Reading a nanobody interface on a lasso peptide biosynthesis B2 protein

The surface covered by this nanobody is a largely hydrophobic patch on the lasso peptide biosynthesis B2 protein from Xanthomonadaceae, built from helices, strands and the loops between them. The target sequence may represent one domain of the protein. All structures and binding outcomes here are computed, and none is measured.

Target sequence: MQKPLGHYTEVVAIVLAAKLRLELLPFAQVLDRVARGRRSAGVWNASSPAPEEDRLIRAAAVFRQVRLFVPVGMRCLIDSLALVKFLQKRKLHANIVFGVAIDPFSAHCWVQAGDLVLNDTLGNVASHIPIRVV

Starting nanobody (VHH) sequence: EVQLVESGGGLVQAGGFLRLSCELRGSIPSYDFIAWFRQAPGKEREFVAGMNFFTLYAEFVKGRFTISRDNAKSTVYLQMSSLKPEDTAIYFCARADFDGNLDSPDNYDYWGRGTQVTVSS

The predicted pose of the binder on its target:
Amino acid sequence: MQKPLGHYTEVVAIVLAAKLRLELLPFAQVLDRVARGRRSAGVWNASSPAPEEDRLIRAAAVFRQVRLFVPVGMRCLIDSLALVKFLQKRKLHANIVFGVAIDPFSAHCWVQAGDLVLNDTLGNVASHIPIRVV
Amino acid sequence: EVQLVESGGGLVQAGGFLRLSCELRGSIPSYDFIAWFRQAPGKEREFVAGMNFFTLYAEFVKGRFTISRDNAKSTVYLQMSSLKPEDTAIYFCARADFDGNLDSPDNYDYWGRGTQVTVSS
């Protein structure tokens, strides 16, 4: 079992970098960097889901535990960007999904790999219709 | 500091056109949701249209109004066509983080002062 403190500096750096990029770069460029980073991390092995799925779940759990101690407000967009980057550094593939609900209008984003939701509840995700995947 | 400044309101005949402008002053990230609300006398503010990287329209205005953004001018527009007397209201520009309930005024943390639109029959 790896202690959360072993990843604290890395998670802080990733969260701050995501926040800074959102503030300084055009949003289309931020999303394009996510897509390019995923392609460069590469190859995968999408037809072997079980070992990768277990690694995804564990890495996301580590990120979420450490994130609680980072003094930056929790917002779905910053946290989704940061989680995808944390996973990419571990050669793990995931997407950011943007969804909307109608009546009342609501918007949200989260991280998903295949059918696996990594940073939200299935109930919250299921209430939104995906409109964009990055 | 963030300011939203509306302009372009006025008096127009039914069936007419207007373009409202919302100038975005200060540091407003491009992913923030910018929306138009309207308020007729004696009624609550209601969502009209909003956008960031996606666009939402209230059902009552779909097809008649178009929201757009010019990043070079830091301005969001509401192009209004086929105006009806029931569109008469003060129109407000507002900003929120896109996450959450987008048709509730309570989710918006910055508001302009509003611009009056009056549609005569």

Numbering runs sequentially along each chain and follows no antibody scheme. On the target, Leu22, Phe27, Cys76 and Leu77 lie in helices, Phe98, Val100, Ala107 and Ile131 in strands, and Arg75, Pro104 and Phe105 in loops. Mutations always refer to the binder, as do residues not marked as the target's. Each variant is compared with the parent, the best design up to that point.

(1) L102Y/D103G changes neighboring residues in CDR3. Leu102 packs against target Phe105 and shares a backbone hydrogen bond with it, while Asp103 touches target Pro104 and Phe105 and hydrogen-bonds to the backbone of the latter. Incorporating L102Y/D103G is predicted to reduce affinity, so the starting design remains the parent. The variant has no reliable placement on the target. Tyrosine may be too bulky, and glycine removes a side chain while loosening the loop, but these effects cannot be separated.

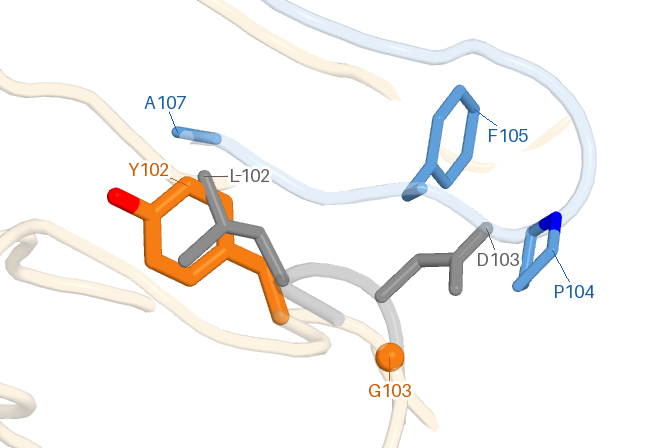
L102Y/D103G is shown near target Pro104, Phe105 and Ala107, with old side chains in gray, new ones in orange and target residues in blue. Each close-up shows one of several predicted models, with close polar atoms joined by dashes; some don't hold up in repeat predictions, and the text doesn't count them.

(2) D32K/D103N removes negative charge from CDR1 and CDR3. Asp32 has no persistent target contact, whereas Asp103 lies against target Pro104 and Phe105. Looking at D32K/D103N, the predicted binding verdict is favorable, and this variant becomes the parent. Lys32 also stays clear of the target, Asn103 preserves the aspartate's packing and hydrogen bond, and Asp99 loses a hydrogen bond to target His108. These contacts do not explain the gain, although a shift in charge or loop shape might.

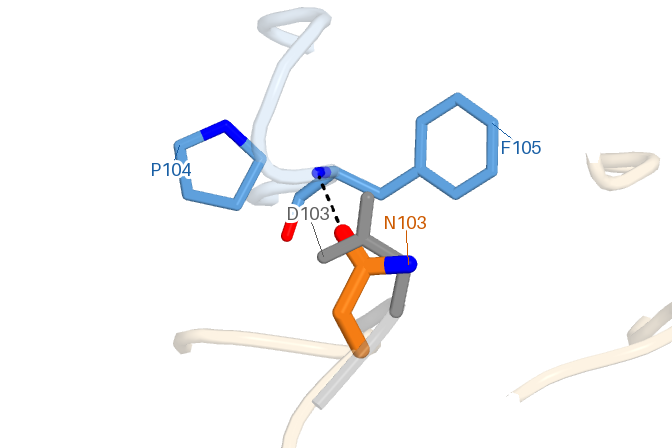
D103N is shown beside target Pro104 and Phe105.

(3) F54W/L102T enlarges a CDR2 ring that rests on target Val100, Ala107 and Ile131, and shortens the leucine against target Phe105. Modelled binding to the target shows a large loss relative to the parent. No dependable bound arrangement emerges. Tryptophan could crowd the strand surface, while threonine offers less hydrophobic reach than leucine, and either might be responsible.

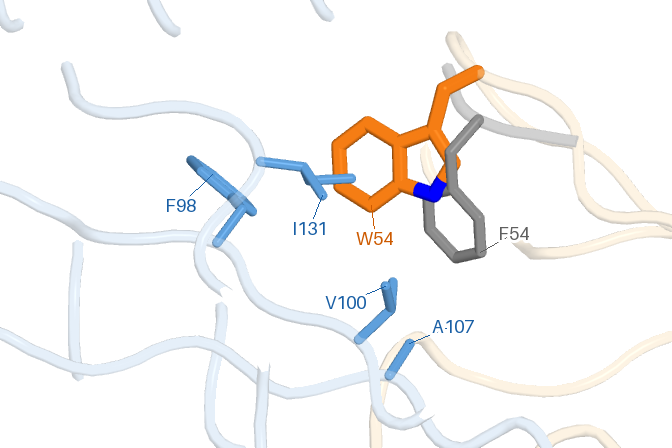
F54W is shown with target Phe98, Val100, Ala107 and Ile131.

(4) P29R/Y31F alters CDR1, where Pro29 touches target Glu23 and Tyr31 nestles against target Leu22, Phe27 and Leu77. In the prediction, this variant behaves as a severely compromised binder. Arg29 only brushes target residues Glu23 through Pro26, Phe31 just grazes target Phe27, and Ser30 loses its hydrogen bond to the backbone of that residue. Gains elsewhere, including Phe53 reaching target Ile131 and Arg132, do not compensate. CDR1 appears to loosen, perhaps through loss of proline's rigidity or tyrosine's hydroxyl.

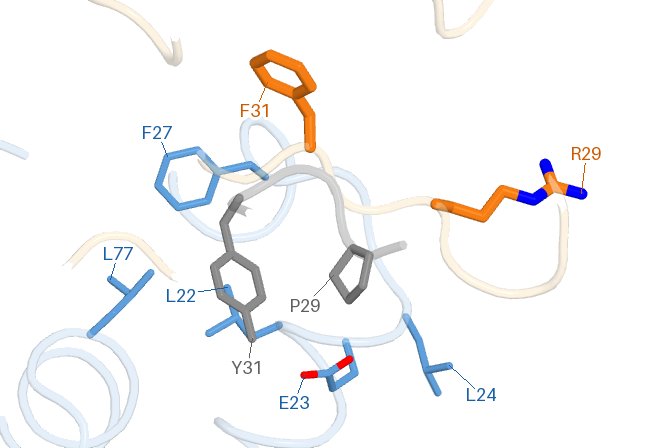
P29R/Y31F is shown with target Leu22, Glu23, Leu24, Phe27 and Leu77.

(5) G100L/L102M changes the CDR3 residues whose backbones hydrogen-bond to the backbones of target Ala107 and Phe105, respectively. Our model suggests that G100L/L102M strongly hinders recognition of the target. It cannot place the binder with confidence. Glycine permits close approach and unusual backbone angles, so leucine at position 100 is a plausible obstacle, though the more flexible methionine may also contribute.

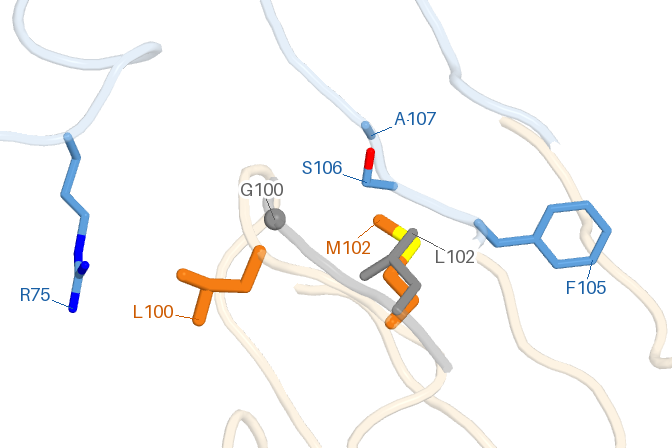
G100L/L102M is shown with target Arg75, Phe105, Ser106 and Ala107.

(6) Y57D/F98D replaces aromatic rings with carboxylates. Tyr57 in CDR2 only skims target Phe105, but the binder's Phe98 in CDR3 sits among target Cys76, Leu77, Phe98, Ala107, His108 and Cys109. Relative to the parent, Y57D/F98D is predicted to be highly detrimental to binding. No convincing complex forms. Position 98 is the likelier cause, because aspartate would leave this mostly nonpolar pocket underfilled and pay a high cost for shedding water.

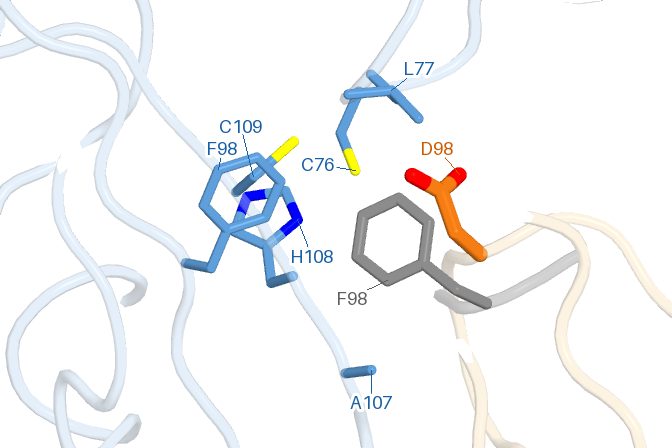
F98D is shown among target Cys76, Leu77, Phe98, Ala107, His108 and Cys109.

(7) F98L/G100P puts leucine in place of the ring in that pocket, and proline in place of the glycine paired with target Ala107. Incorporating these mutations is expected to reduce affinity sharply. The binder's position is again uncertain. Leucine is hydrophobic but lacks the ring's size and flat shape, while proline restricts the backbone and has no amide hydrogen to donate. With both present, we cannot tell whether leucine alone would be tolerated.

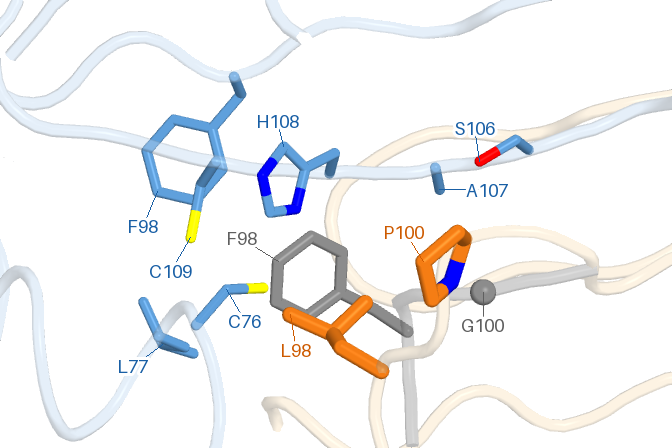
F98L/G100P is shown with target Cys76, Leu77, Phe98, Ser106, Ala107, His108 and Cys109.

(8) D97N/N101S modifies polar residues in CDR3. Asp97 forms a salt bridge with target Arg75, and Asn101 leans on target Pro104. For D97N/N101S, the computed binding verdict is neutral, and the parent is retained. Asn97 still lies against the arginine without the salt bridge, and Ser101 lightly touches target Phe105 and Ser106. Unless the mutations offset each other, neither lost interaction seems essential. A salt bridge can contribute little when water competes for both charges.

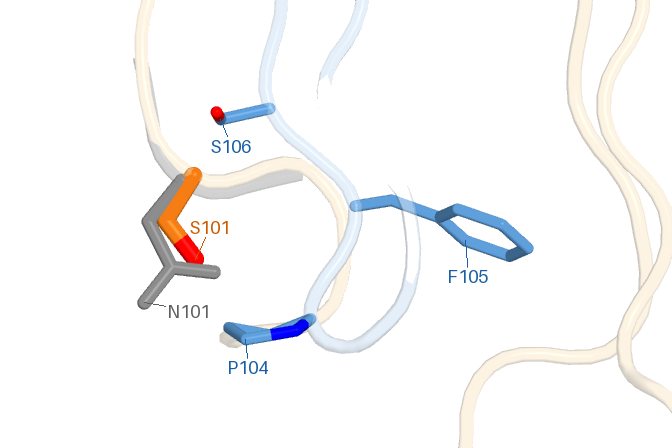
N101S is shown beside target Pro104, Phe105 and Ser106.

(9) F54W/D99Y enlarges Phe54, which covers target Val100, Ala107 and Ile131, and Asp99, which touches target Cys76 from CDR3. The predicted result for target binding is a large loss relative to the parent. The complex has no trustworthy geometry. Tryptophan at position 54 also appears in variant 3, which raises suspicion that it fits poorly, but a bulky tyrosine beside the binder's Phe98 could be disruptive too.

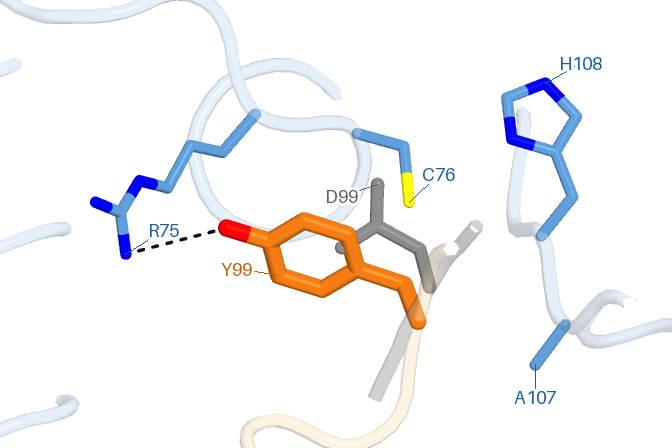
D99Y is shown with target Arg75, Cys76, Ala107 and His108.

(10) N52M/N103D changes Asn52, a CDR2 residue without lasting target contact, and restores aspartate at position 103, where asparagine touches target Pro104 and Phe105. This variant is modelled as an improved binder and becomes the parent, carrying Lys32 forward. Met52 packs against target Phe27, and Phe53 extends to target Ile131 and Arg132, while Phe54 leaves target Ala107 and Asn101 eases away from target Pro104. Asp103 makes the same contacts as asparagine. Methionine's flexible nonpolar chain meeting an aromatic ring is therefore the likelier source of the gain, although it is not tested alone.

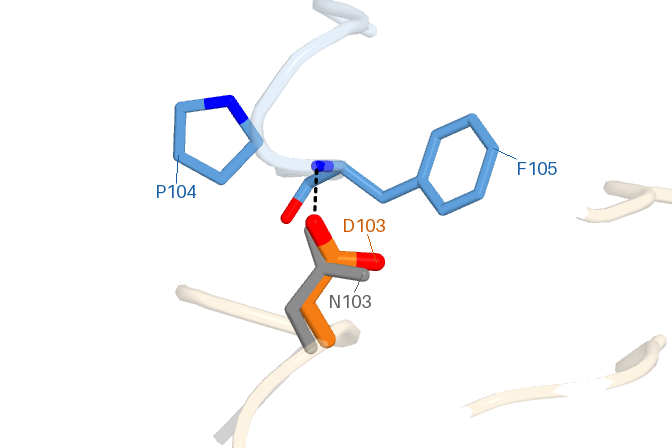
N103D is shown beside target Pro104 and Phe105.

(11) N101S/L102Q changes Asn101, now only loosely touching target Pro104, Phe105 and Ser106, together with the leucine packed on target Phe105. The model suggests that this pair greatly hinders recognition. Ser101 remains peripheral. Gln102 keeps the backbone hydrogen bond but trades the target's phenyl ring for target Ser106 and Ala107, and the binder's Phe98 loses target Leu77. Since N101S appears in the neutral variant 8, the polar glutamine is the stronger suspect, implying that backbone pairing alone is insufficient here.

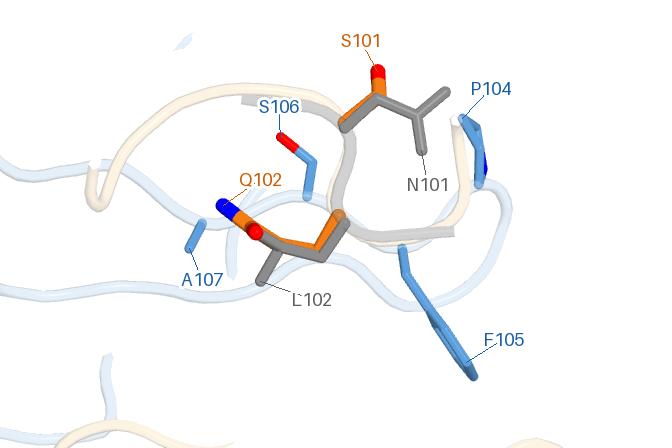
N101S/L102Q is shown with target Pro104, Phe105, Ser106 and Ala107.

(12) N101S/D103W combines the same change at the lightly engaged Asn101 with replacement of the aspartate that hydrogen-bonds to the backbone of target Phe105. The pair is predicted to be very detrimental compared with the parent. Ser101 again makes only glancing contact. Trp103 touches target Pro104 and Phe105 but loses the hydrogen bond, and although Leu102 gains target Ala107, the binder's Phe98 loses target Cys76 and Leu77. The large indole may displace CDR3 enough to unseat that ring.

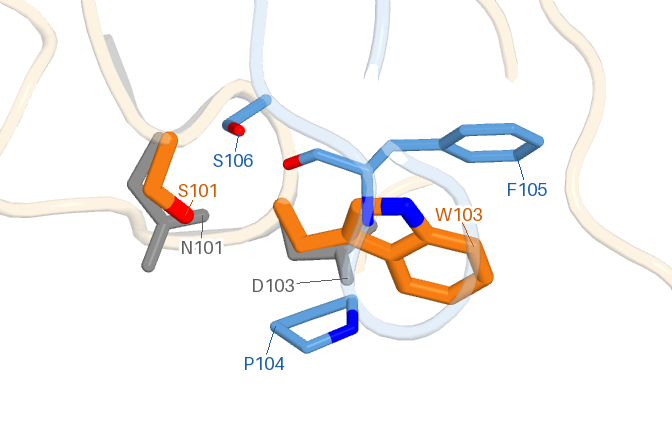
N101S/D103W is shown with target Pro104, Phe105 and Ser106.

(13) Y31F/Y57W removes the hydroxyl from the tyrosine against target Leu22, Phe27 and Leu77, and enlarges the tyrosine at the fringe of target Phe105. Incorporating Y31F/Y57W is predicted to reduce affinity substantially. The binder shifts, bringing Trp57 onto target Phe27, Leu31, Phe98 and Arg132, while Phe31 exchanges target Leu22 for target Phe98. Met52 and Phe53 both lose target Phe27. The new contacts apparently come at the expense of a better arrangement, though neither mutation can be blamed individually.

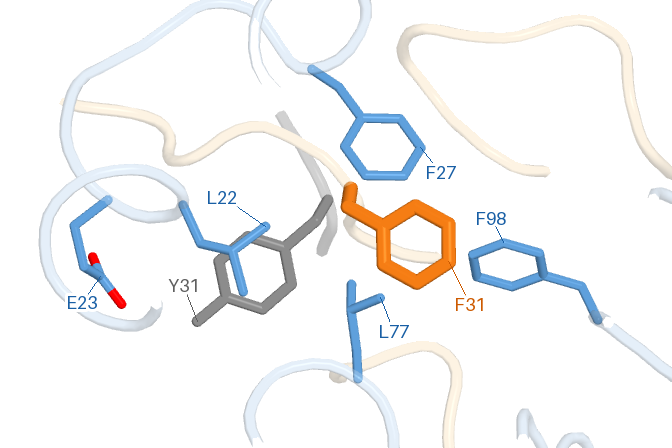
Y31F is shown with target Leu22, Glu23, Phe27, Leu77 and Phe98.

(14) P29S/M52N replaces the proline against target Glu23 and reverts the methionine against target Phe27. Here the predicted binding verdict is unfavorable. Ser29 hydrogen-bonds to the backbone of target Leu22 and Glu23, but Asn52 makes no stable contact. Phe53 withdraws from target Ile131 and Arg132 as Phe54 regains target Ala107. This reverses the CDR2 changes of variant 10 and supports a role for Met52, although losing proline's rigidity may also matter.

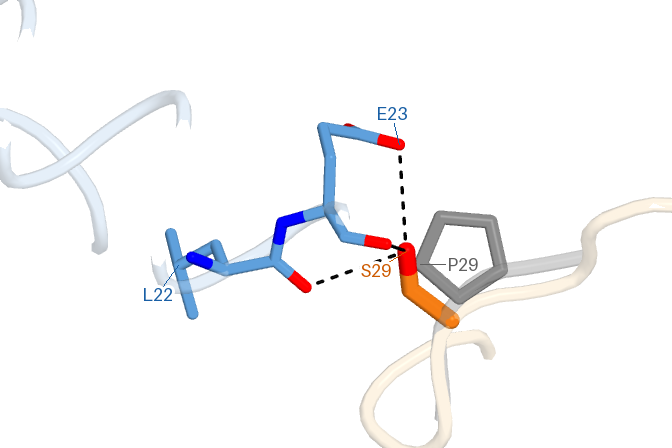
P29S is shown beside target Leu22 and Glu23.

(15) F54L/L102F exchanges residue types between Phe54, on target Val100 and Ile131, and Leu102, on target Phe105. Computed binding to the target falls far below that of the parent. No credible docking arrangement is found. Both positions stay hydrophobic, so side-chain shape probably matters at one or both of them.

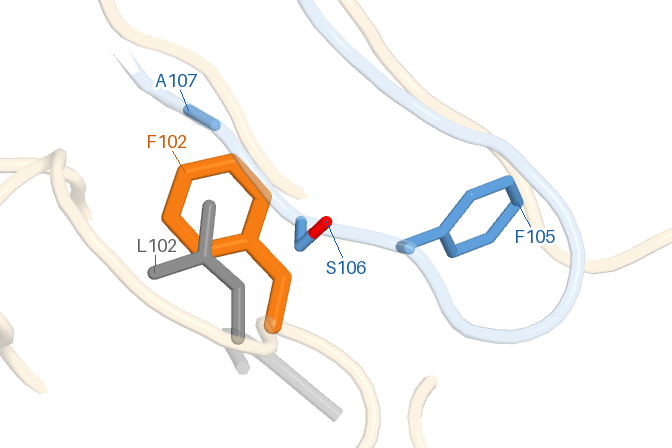
L102F is shown with target Phe105, Ser106 and Ala107.

(16) N101I/D103F makes CDR3 more hydrophobic, replacing the loosely placed Asn101 and the hydrogen-bonding Asp103 beside target Pro104 and Phe105. The variant is predicted to behave as a badly compromised binder. Ile101 meets target Pro104 and Phe103 meets target Phe105, but the side-chain hydrogen bond is gone. Framework Phe47 also loses target Phe105, Phe54 loses target Val100, and Gly100 loses its hydrogen bond to target Ser106. As in variant 12, a ring at position 103 may disturb the surrounding fit.

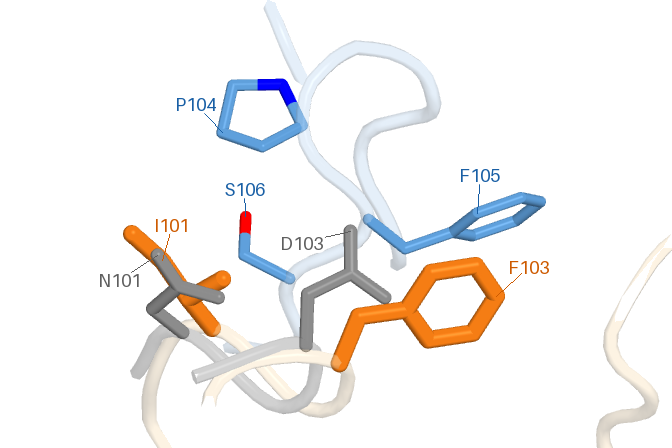
N101I/D103F is shown with target Pro104, Phe105 and Ser106.

The best design overall is variant 10, which differs from the start by D32K/N52M. Its predicted binding is far better than that of the starting design, and its modelled interface is moderately confident.

Final sequence: EVQLVESGGGLVQAGGFLRLSCELRGSIPSYKFIAWFRQAPGKEREFVAGMMFFTLYAEFVKGRFTISRDNAKSTVYLQMSSLKPEDTAIYFCARADFDGNLDSPDNYDYWGRGTQVTVSS

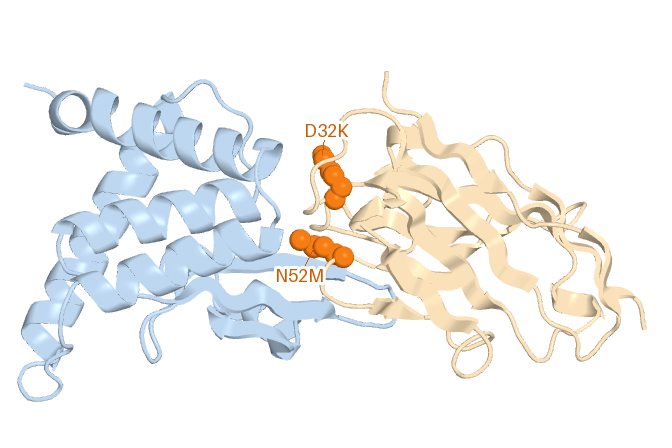
The whole final complex is shown with the target in pale blue, the binder in pale orange and side chains that differ from the start as orange spheres.

For this target, the predictions favor a closely fitted CDR3, with Phe98 in the pocket by target Cys76 and Leu77, Gly100 paired with the target strand, and Leu102 against target Phe105, which Phe47 and Leu56 also touch. Position 103 suits a small hydrogen-bonding side chain, either aspartate or asparagine. Around target Phe27, the favored residues are Tyr31, Met52 and Phe53, with Pro29 nearby and Phe54 covering target Val100 and Ile131. Lys32 is retained without an evident contact, and positions 97 and 101 seem to tolerate modest polar changes. Because every variant pairs mutations, individual preferences remain inferences. On that basis, the predictions argue against charge at position 98, loss of glycine at 100, polar or aromatic replacements at 102, large rings at 103, and resizing the ring at 54.